Refining a minibinder against the tail fiber assembly protein lambda gpK

The target is the virus tail fiber assembly protein lambda gpK from Pseudomonas jessenii, and the sequence used here may represent one domain of it. Its binding site is helical and formed mostly by residues near the amino terminus.

Target sequence: MKAQQLIDASREVSRLRAVADYNIKPLQDAVGLDEADAEDLTALKLWKKYRVAISKVEAQPEYPMKIDWPSLSE

Starting binder, 92 residues: MSEDEKLVREAKELISMMAQAVLDYADDGDAEDVKDAVNEFKIEKKAIKVVVEEIDSKELKKMFEILEEMEKEDDPDKILKLAKKLKKLVNE

A model of the two together, with the target as the first chain:
């Protein structure tokens, strides 16, 4: 298995996880303060699903040679 | 720069990002967040392990041993000490 492709994939996993965490944190804070509205809860669920999908890219059949990165719009 | 030197540098940068993530979770003041942060690194750790096995780098091997120690450690304060040690080593 080619080490460069594994490192490249891992850097992108790390980057995308950081994006998800950045967006989850204020929504999670709103929940913890009992200030989240319905839109906040919907967004929180969507970002959490995205973060889970990122954690599972390793399971794709062509990983790390070819990766289908998750998209939030779906 | 050789392909090996580039790959070691990129592995070190990845370790630095992982260590910083652990330190950032500590700022929330929740000890469980620190352990959760360590548990998120499985993909990254596997990639770094391959580099350690393919390239003879004493520096990277030392850092990988610290990553393995962090994964086994349950005490958040000790995990944070190890993360700070990694950040220091990467900057050397």
């Amino acid at each position: 298995m080619k080490a460069q492709q594994l490192i490249d994939a891992s850097r992108e996993v790390s980057r995308l996880r950081a994006v998800a965490d950045y967006n989850i944190k204020p929504l999670q804070d709103a929940v913890g303060l009992d200030e989240a509205d319905a839109e906040d809860l919907t967004a929180l669920k969507l970002w959490k699903k995205y973060r889970v999908a990122i954690s599972k890219v390793e399971a794709q059949p062509e990983y790390p040679m070819k990766i289908d990165w998750p998209s939030l719009s779906e | 720069m050789s392909e090996d030197e580039k790959l070691v540098r990129e592995a070190k940068e990845l370790i630095s990002m992982m260590a910083q993530a652990v330190l950032d979770y500590a700022d929330d003041g929740d000890a469980e967040d620190v352990k959760d942060a360590v548990n998120e690194f499985k993909i990254e750790k596997k990639a770094i392990k391959v580099v350690v096995e393919e390239i003879d780098s004493k520096e990277l091997k030392k850092m990988f041993e610290i990553l393995e120690e962090m994964e086994k450690e349950d005490d958040p304060d000790k995990i944070l000490k190890l993360a700070k040690k990694l950040k220091k080593l990467v900057n050397e």

All structures and binding effects described here are computed predictions rather than measurements.

The target site runs from a nonpolar patch at Ala3, Leu6 and Ile7, past Ser10 and Arg11, to the charged residues Arg17, Asp21 and Lys25. Target Glu58 contributes from farther along the chain. The binder meets this surface with two helices, the first carrying Leu7, Glu10, Leu14 and Asp28, and the second supplying contacts from Glu40 to Val51. Each variant is built from the best design so far, called the incumbent, and compared with it. All substitutions are in the binder.

E10D is predicted to favor complex formation. Binder Glu10 forms a hydrogen bond to target Gln4 and a salt bridge to Arg11, while lying near the like charge of Asp8. Aspartate, one methylene shorter, keeps these relationships and also rests against Arg11. Nearby, binder Glu13 gains a salt bridge to target Arg11, and binder Met17 gains contact with target Arg11 and Ser14. The shorter acid may let these side chains gather more closely around the arginine. This variant becomes the incumbent.

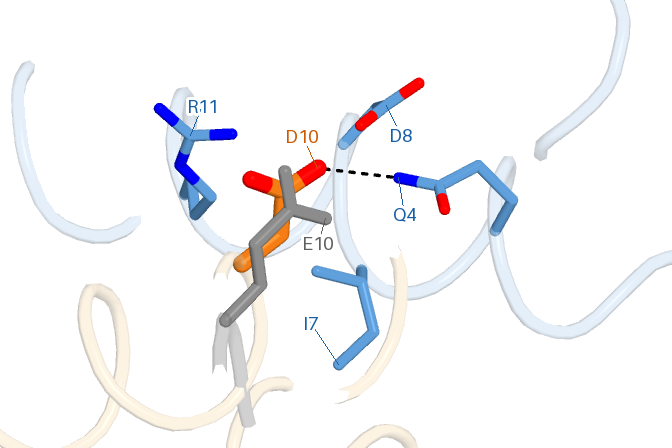
E10D beside target Gln4, Ile7, Asp8 and Arg11, with the old side chain in gray, the new one in orange and target residues in blue. Only one of the repeated predictions is pictured each time, with dashes for its possible hydrogen bonds; some don't hold up in repeat predictions, and the text doesn't count them.

The binder carrying E13M, L14E and D28E is predicted to underperform the incumbent. Along the first helix, Met13 gives up the salt bridge to target Arg11, Glu14 trades packing against target Ser10 for a hydrogen bond to Ser14, and Glu28 still pairs with target Lys25. Binder Tyr25 also loses its hydrogen bond to target Asp21. Removing a charge pair and making a packed position polar could both be costly, but their effects cannot be separated.

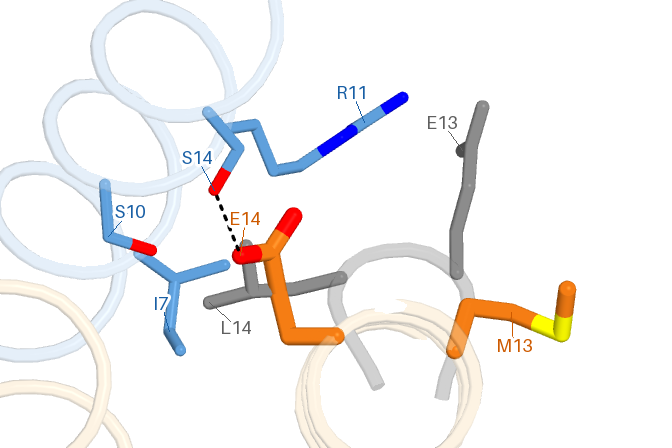
L14E and E13M with target Ile7, Ser10, Arg11 and Ser14.

The K6R, A47S and V51K variant looks like a large step backward in the predictions. In the incumbent, Lys6 only grazes target Gln4, while Ala47 and Val51 lie on the target's nonpolar patch, both touching Ile7. The variant cannot be placed reliably on the target, so its contacts are unknown. A charged lysine facing Ile7 is a plausible cause, though an unproven one.

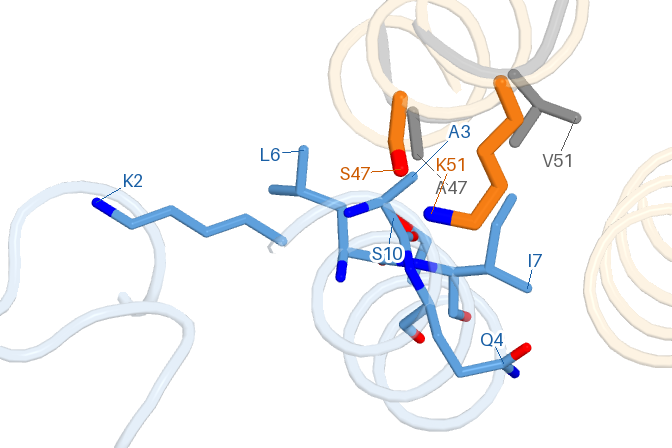
A47S and V51K, laid onto the incumbent's pose, near target Ala3, Leu6, Ile7 and Ser10.

E40D is expected to leave complex formation essentially unaffected. Asp40 keeps the backbone hydrogen bond and packing that Glu40 makes with target Arg17. It loses the salt bridge to that arginine but also withdraws from the negative charge of target Asp21, so lost attraction and relieved repulsion may cancel. The incumbent stays.

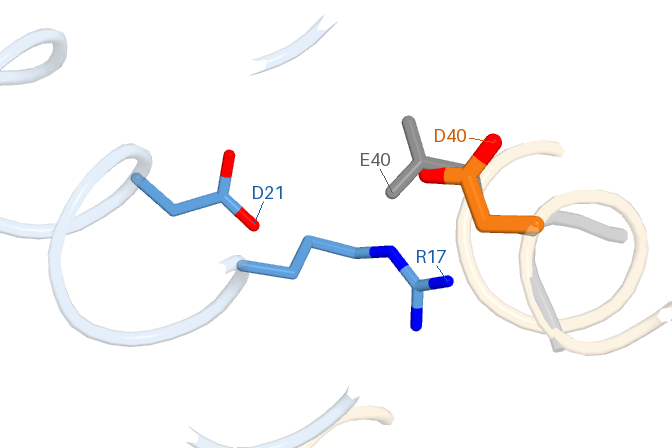
E40D with target Arg17 and Asp21.

With A11I, F41Y and E54P, the binder falls far short of the incumbent in predicted binding. All three original residues make only glancing contact. Ile11 now packs against target Ile7, Tyr41 remains marginal, and Pro54 has no lasting contact. Elsewhere, binder Glu40 loses its salt bridge to target Arg17, and packing against target Arg11 and Lys25 is reduced. Proline may distort the second helix, or the added bulk may shift the helices.

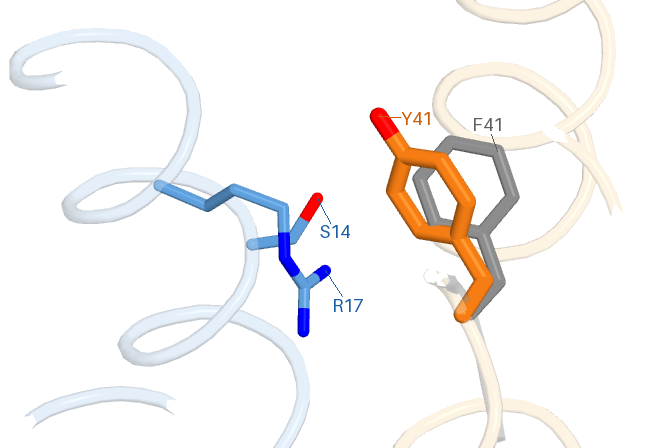
F41Y with target Ser14 and Arg17.

The D10Y variant is predicted to be a step backward. Tyrosine lies against target Ile7 and Arg11, but it forfeits the aspartate's hydrogen bond to Gln4 and salt bridge to Arg11. Binder Glu13 loses its salt bridge to that arginine too. An aromatic surface seems a poor replacement for this polar network.

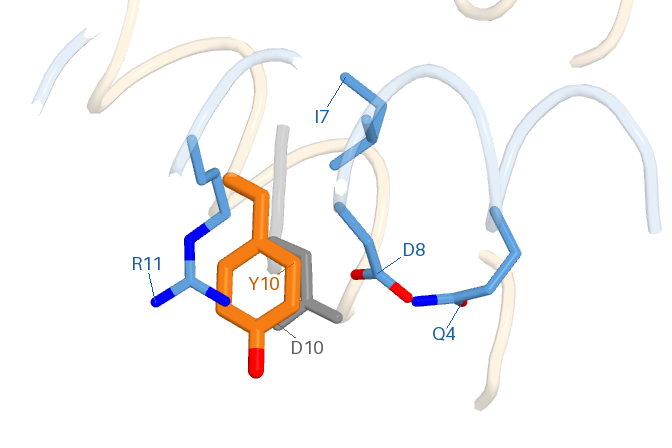
D10Y with target Gln4, Ile7, Asp8 and Arg11.

Together, E13V, D28Q and E44S are expected to disfavor complex formation. The original acids form salt bridges with target Arg11, Lys25 and Arg17, respectively, and all of these disappear. Val13 and Gln28 still touch their partners, and Ser44 forms a hydrogen bond to target Ser14. These neutral contacts apparently do not make up for the lost charge complementarity.

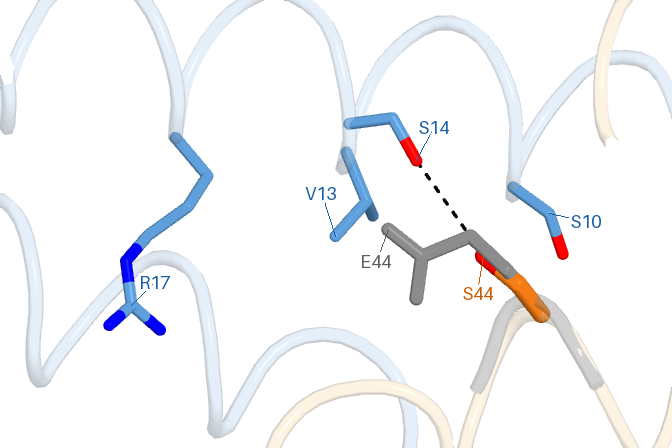
E44S with target Ser10, Val13, Ser14 and Arg17.

The binder carrying A47S alone roughly matches the incumbent in predicted binding. Ala47 packs against target Leu6 and Ile7. Serine keeps only the Leu6 packing but adds hydrogen bonds to the Leu6 backbone and to target Ser10, which may repay the cost of burying a hydroxyl. The substitution is not retained, but its neutrality suggests that it was not by itself responsible for the earlier loss alongside K6R and V51K.

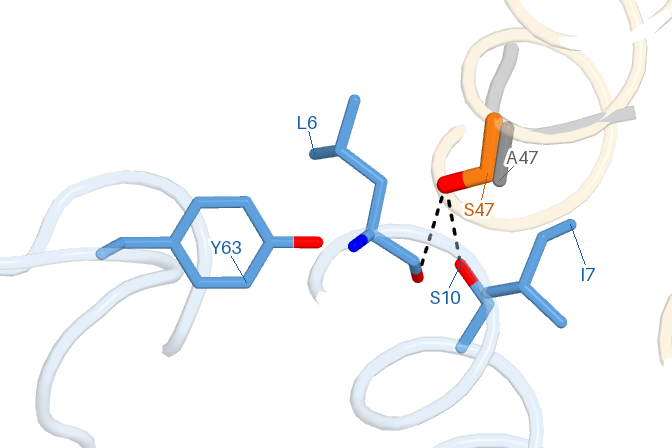
A47S with target Leu6, Ile7, Ser10 and Tyr63.

The K6L variant looks like a draw in the predictions. Lysine and leucine alike only brush target Gln4 from the first helix, and the incumbent stands. This tolerance casts further suspicion on V51K in the earlier combination, although arginine at position 6 is not tested alone.

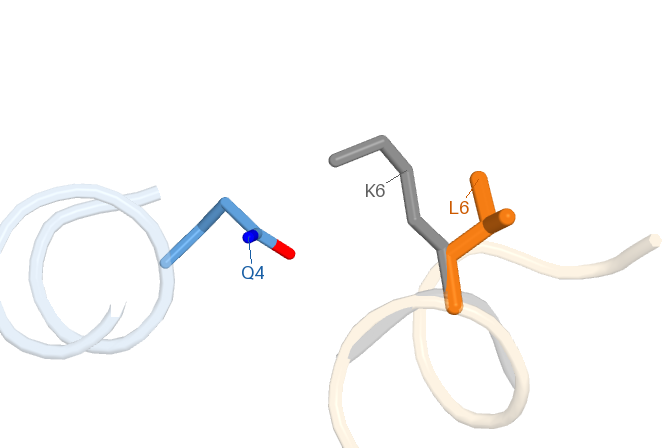
K6L with target Gln4.

E44P is predicted to disfavor complex formation. Binder Glu44 packs against target Ser10 and Ser14 and forms a salt bridge with Arg17. Proline scarcely reaches the serines and offers no charge. Binder Glu40 also loses its backbone hydrogen bond to Arg17, perhaps because proline, which lacks an amide hydrogen, disturbs the second helix.

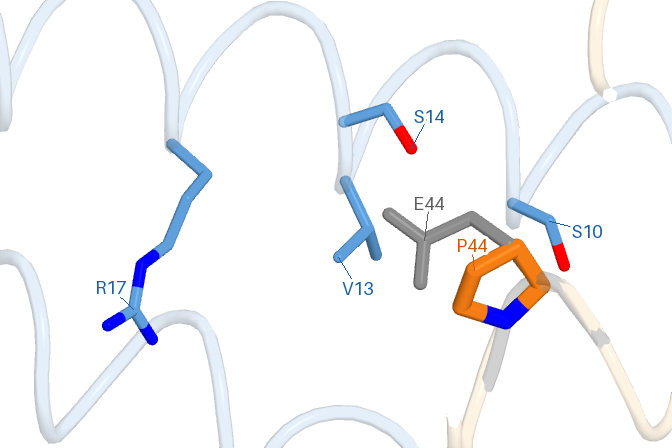
E44P with target Ser10, Val13, Ser14 and Arg17.

With I43H, the binder is expected to bind less well than the incumbent. Ile43, on the second helix, lies against target Ser10, Val13 and Glu58, whereas histidine keeps only Glu58. Binder Glu44 loses its packing against the target serines, and binder Lys46 loses its salt bridge to Glu58. The rigid, polar ring may fit this space poorly and displace its neighbors.

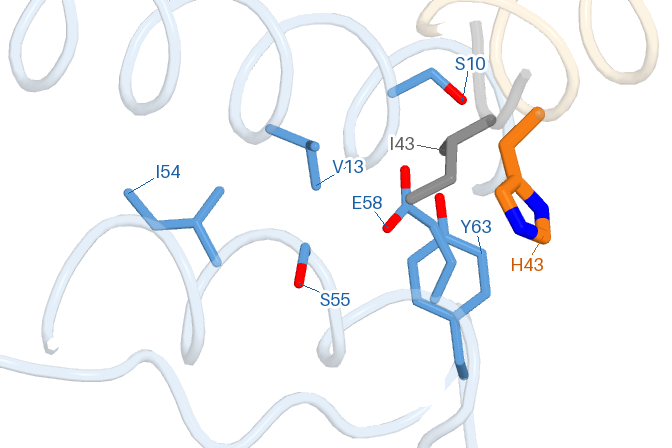
I43H with target Ser10, Val13, Ile54, Ser55, Glu58 and Tyr63.

The L14N, E40M and E44Y variant registers as a large predicted setback. Asn14 replaces some of the leucine's packing with hydrogen bonds to target Ser10 and the Ile7 backbone. Met40 hardly contacts target Arg17, and Tyr44 lies against target Ser10, Arg11 and Ser14. Neither keeps its salt bridge to Arg17, and binder Asp10 loses its own to Arg11. A weaker hold on both arginines may explain the size of the loss.

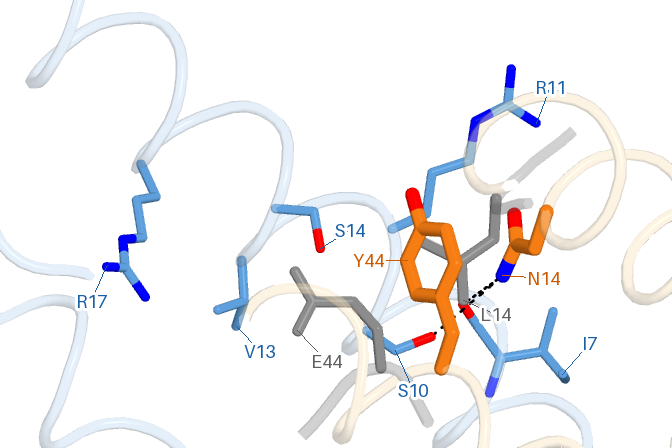
E44Y and L14N with target Ile7, Ser10, Arg11, Ser14 and Arg17.

In combination, E13D, E40D and I43G are predicted to favor complex formation. Asp13 preserves the salt bridge to target Arg11, and Asp40 behaves as it did alone. Gly43 gives up the isoleucine's packing, binder Lys46 loses its salt bridge to target Glu58, and binder Glu44 comes near that residue's like charge. The contacts do not explain the gain, and no single substitution can take the credit. All three pass into the new incumbent.

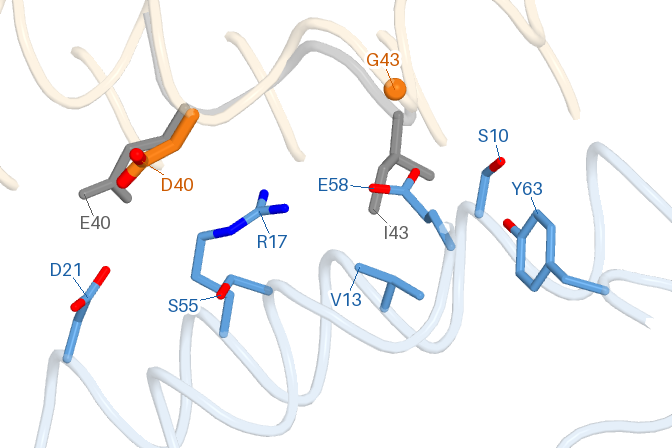
I43G and E40D with target Ser10, Val13, Arg17, Asp21 and Glu58.

The binder carrying F41Q outperforms this incumbent in predicted binding. Both phenylalanine and glutamine only skim target Arg17, although binder Met17 regains packing against target Arg11 that was lost in the preceding step. The benefit may be indirect, such as a small adjustment in how the helices sit. F41Q is carried forward.

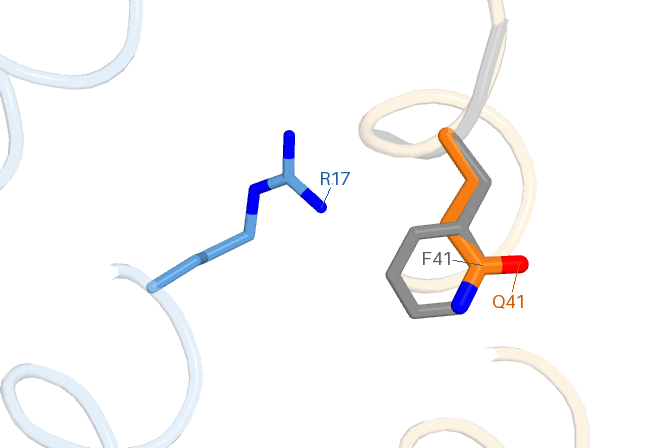
F41Q with target Arg17.

The L7W variant looks like a large step backward in modelled binding. Binder Leu7 fits against target Ala3, Gln4 and Ile7. Tryptophan keeps the Ala3 contact and forms a hydrogen bond to Gln4, but it loses Ile7, and binder Val50 parts from Ala3. The indole is probably too large to let both helices settle on the nonpolar patch.

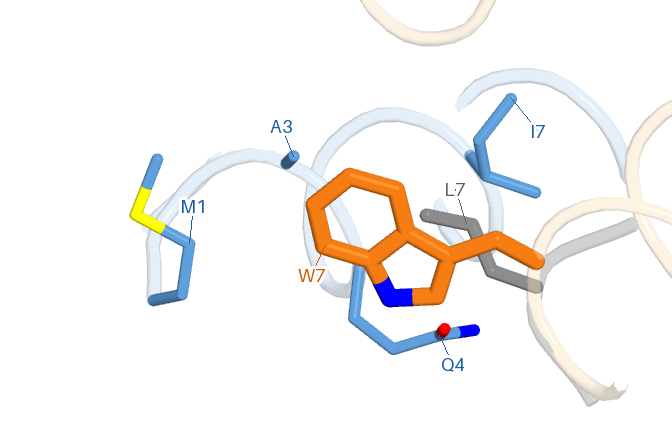
L7W with target Met1, Ala3, Gln4 and Ile7.

D40Y is expected to leave complex formation about the same. Like aspartate, tyrosine packs against target Arg17 and keeps the backbone hydrogen bond to it. A bond made by the main chain can survive very different side chains, which may explain the tolerance. The incumbent keeps Asp40.

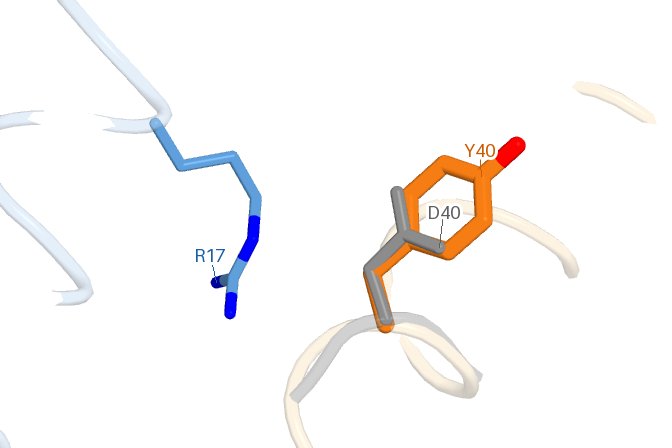
D40Y with target Arg17.

The best design overall combines E10D, E13D, E40D, F41Q and I43G. It is predicted to bind far better than the starting design, and its interface is modelled with confidence.

Final sequence: MSEDEKLVRDAKDLISMMAQAVLDYADDGDAEDVKDAVNDQKGEKKAIKVVVEEIDSKELKKMFEILEEMEKEDDPDKILKLAKKLKKLVNE

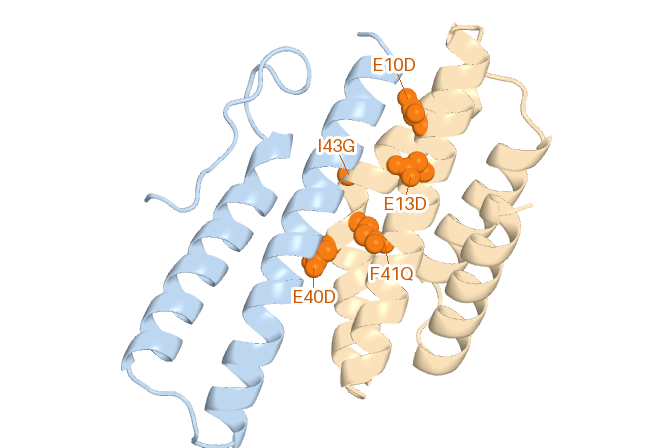
The final complex, with the target in pale blue, the binder in pale orange and the side chains that differ from the start as orange spheres.

The predictions favor a binder that covers target Ala3, Leu6 and Ile7 with modestly sized nonpolar side chains, here Leu7, Ala47, Val50 and Val51, with serine tolerated at position 47. Around target Arg11 they favor aspartate at binder position 10, an acid at 13, and packing from Leu14 and Met17. Target Arg17 is best served by binder Glu44 and the backbone at position 40, while binder Tyr25 and Asp28 extend the interface to target Asp21 and Lys25.

Binder positions 6 and 40 allow some freedom, glutamine is preferred to phenylalanine at 41, and glycine is acceptable at 43, at least alongside E13D and E40D. The predictions argue against bulky aromatics at 7 and 10, histidine at 43 and proline at 44. Less directly, they also warn against lysine at 51 and against neutralizing the acids that pair with the target's arginines in the final design.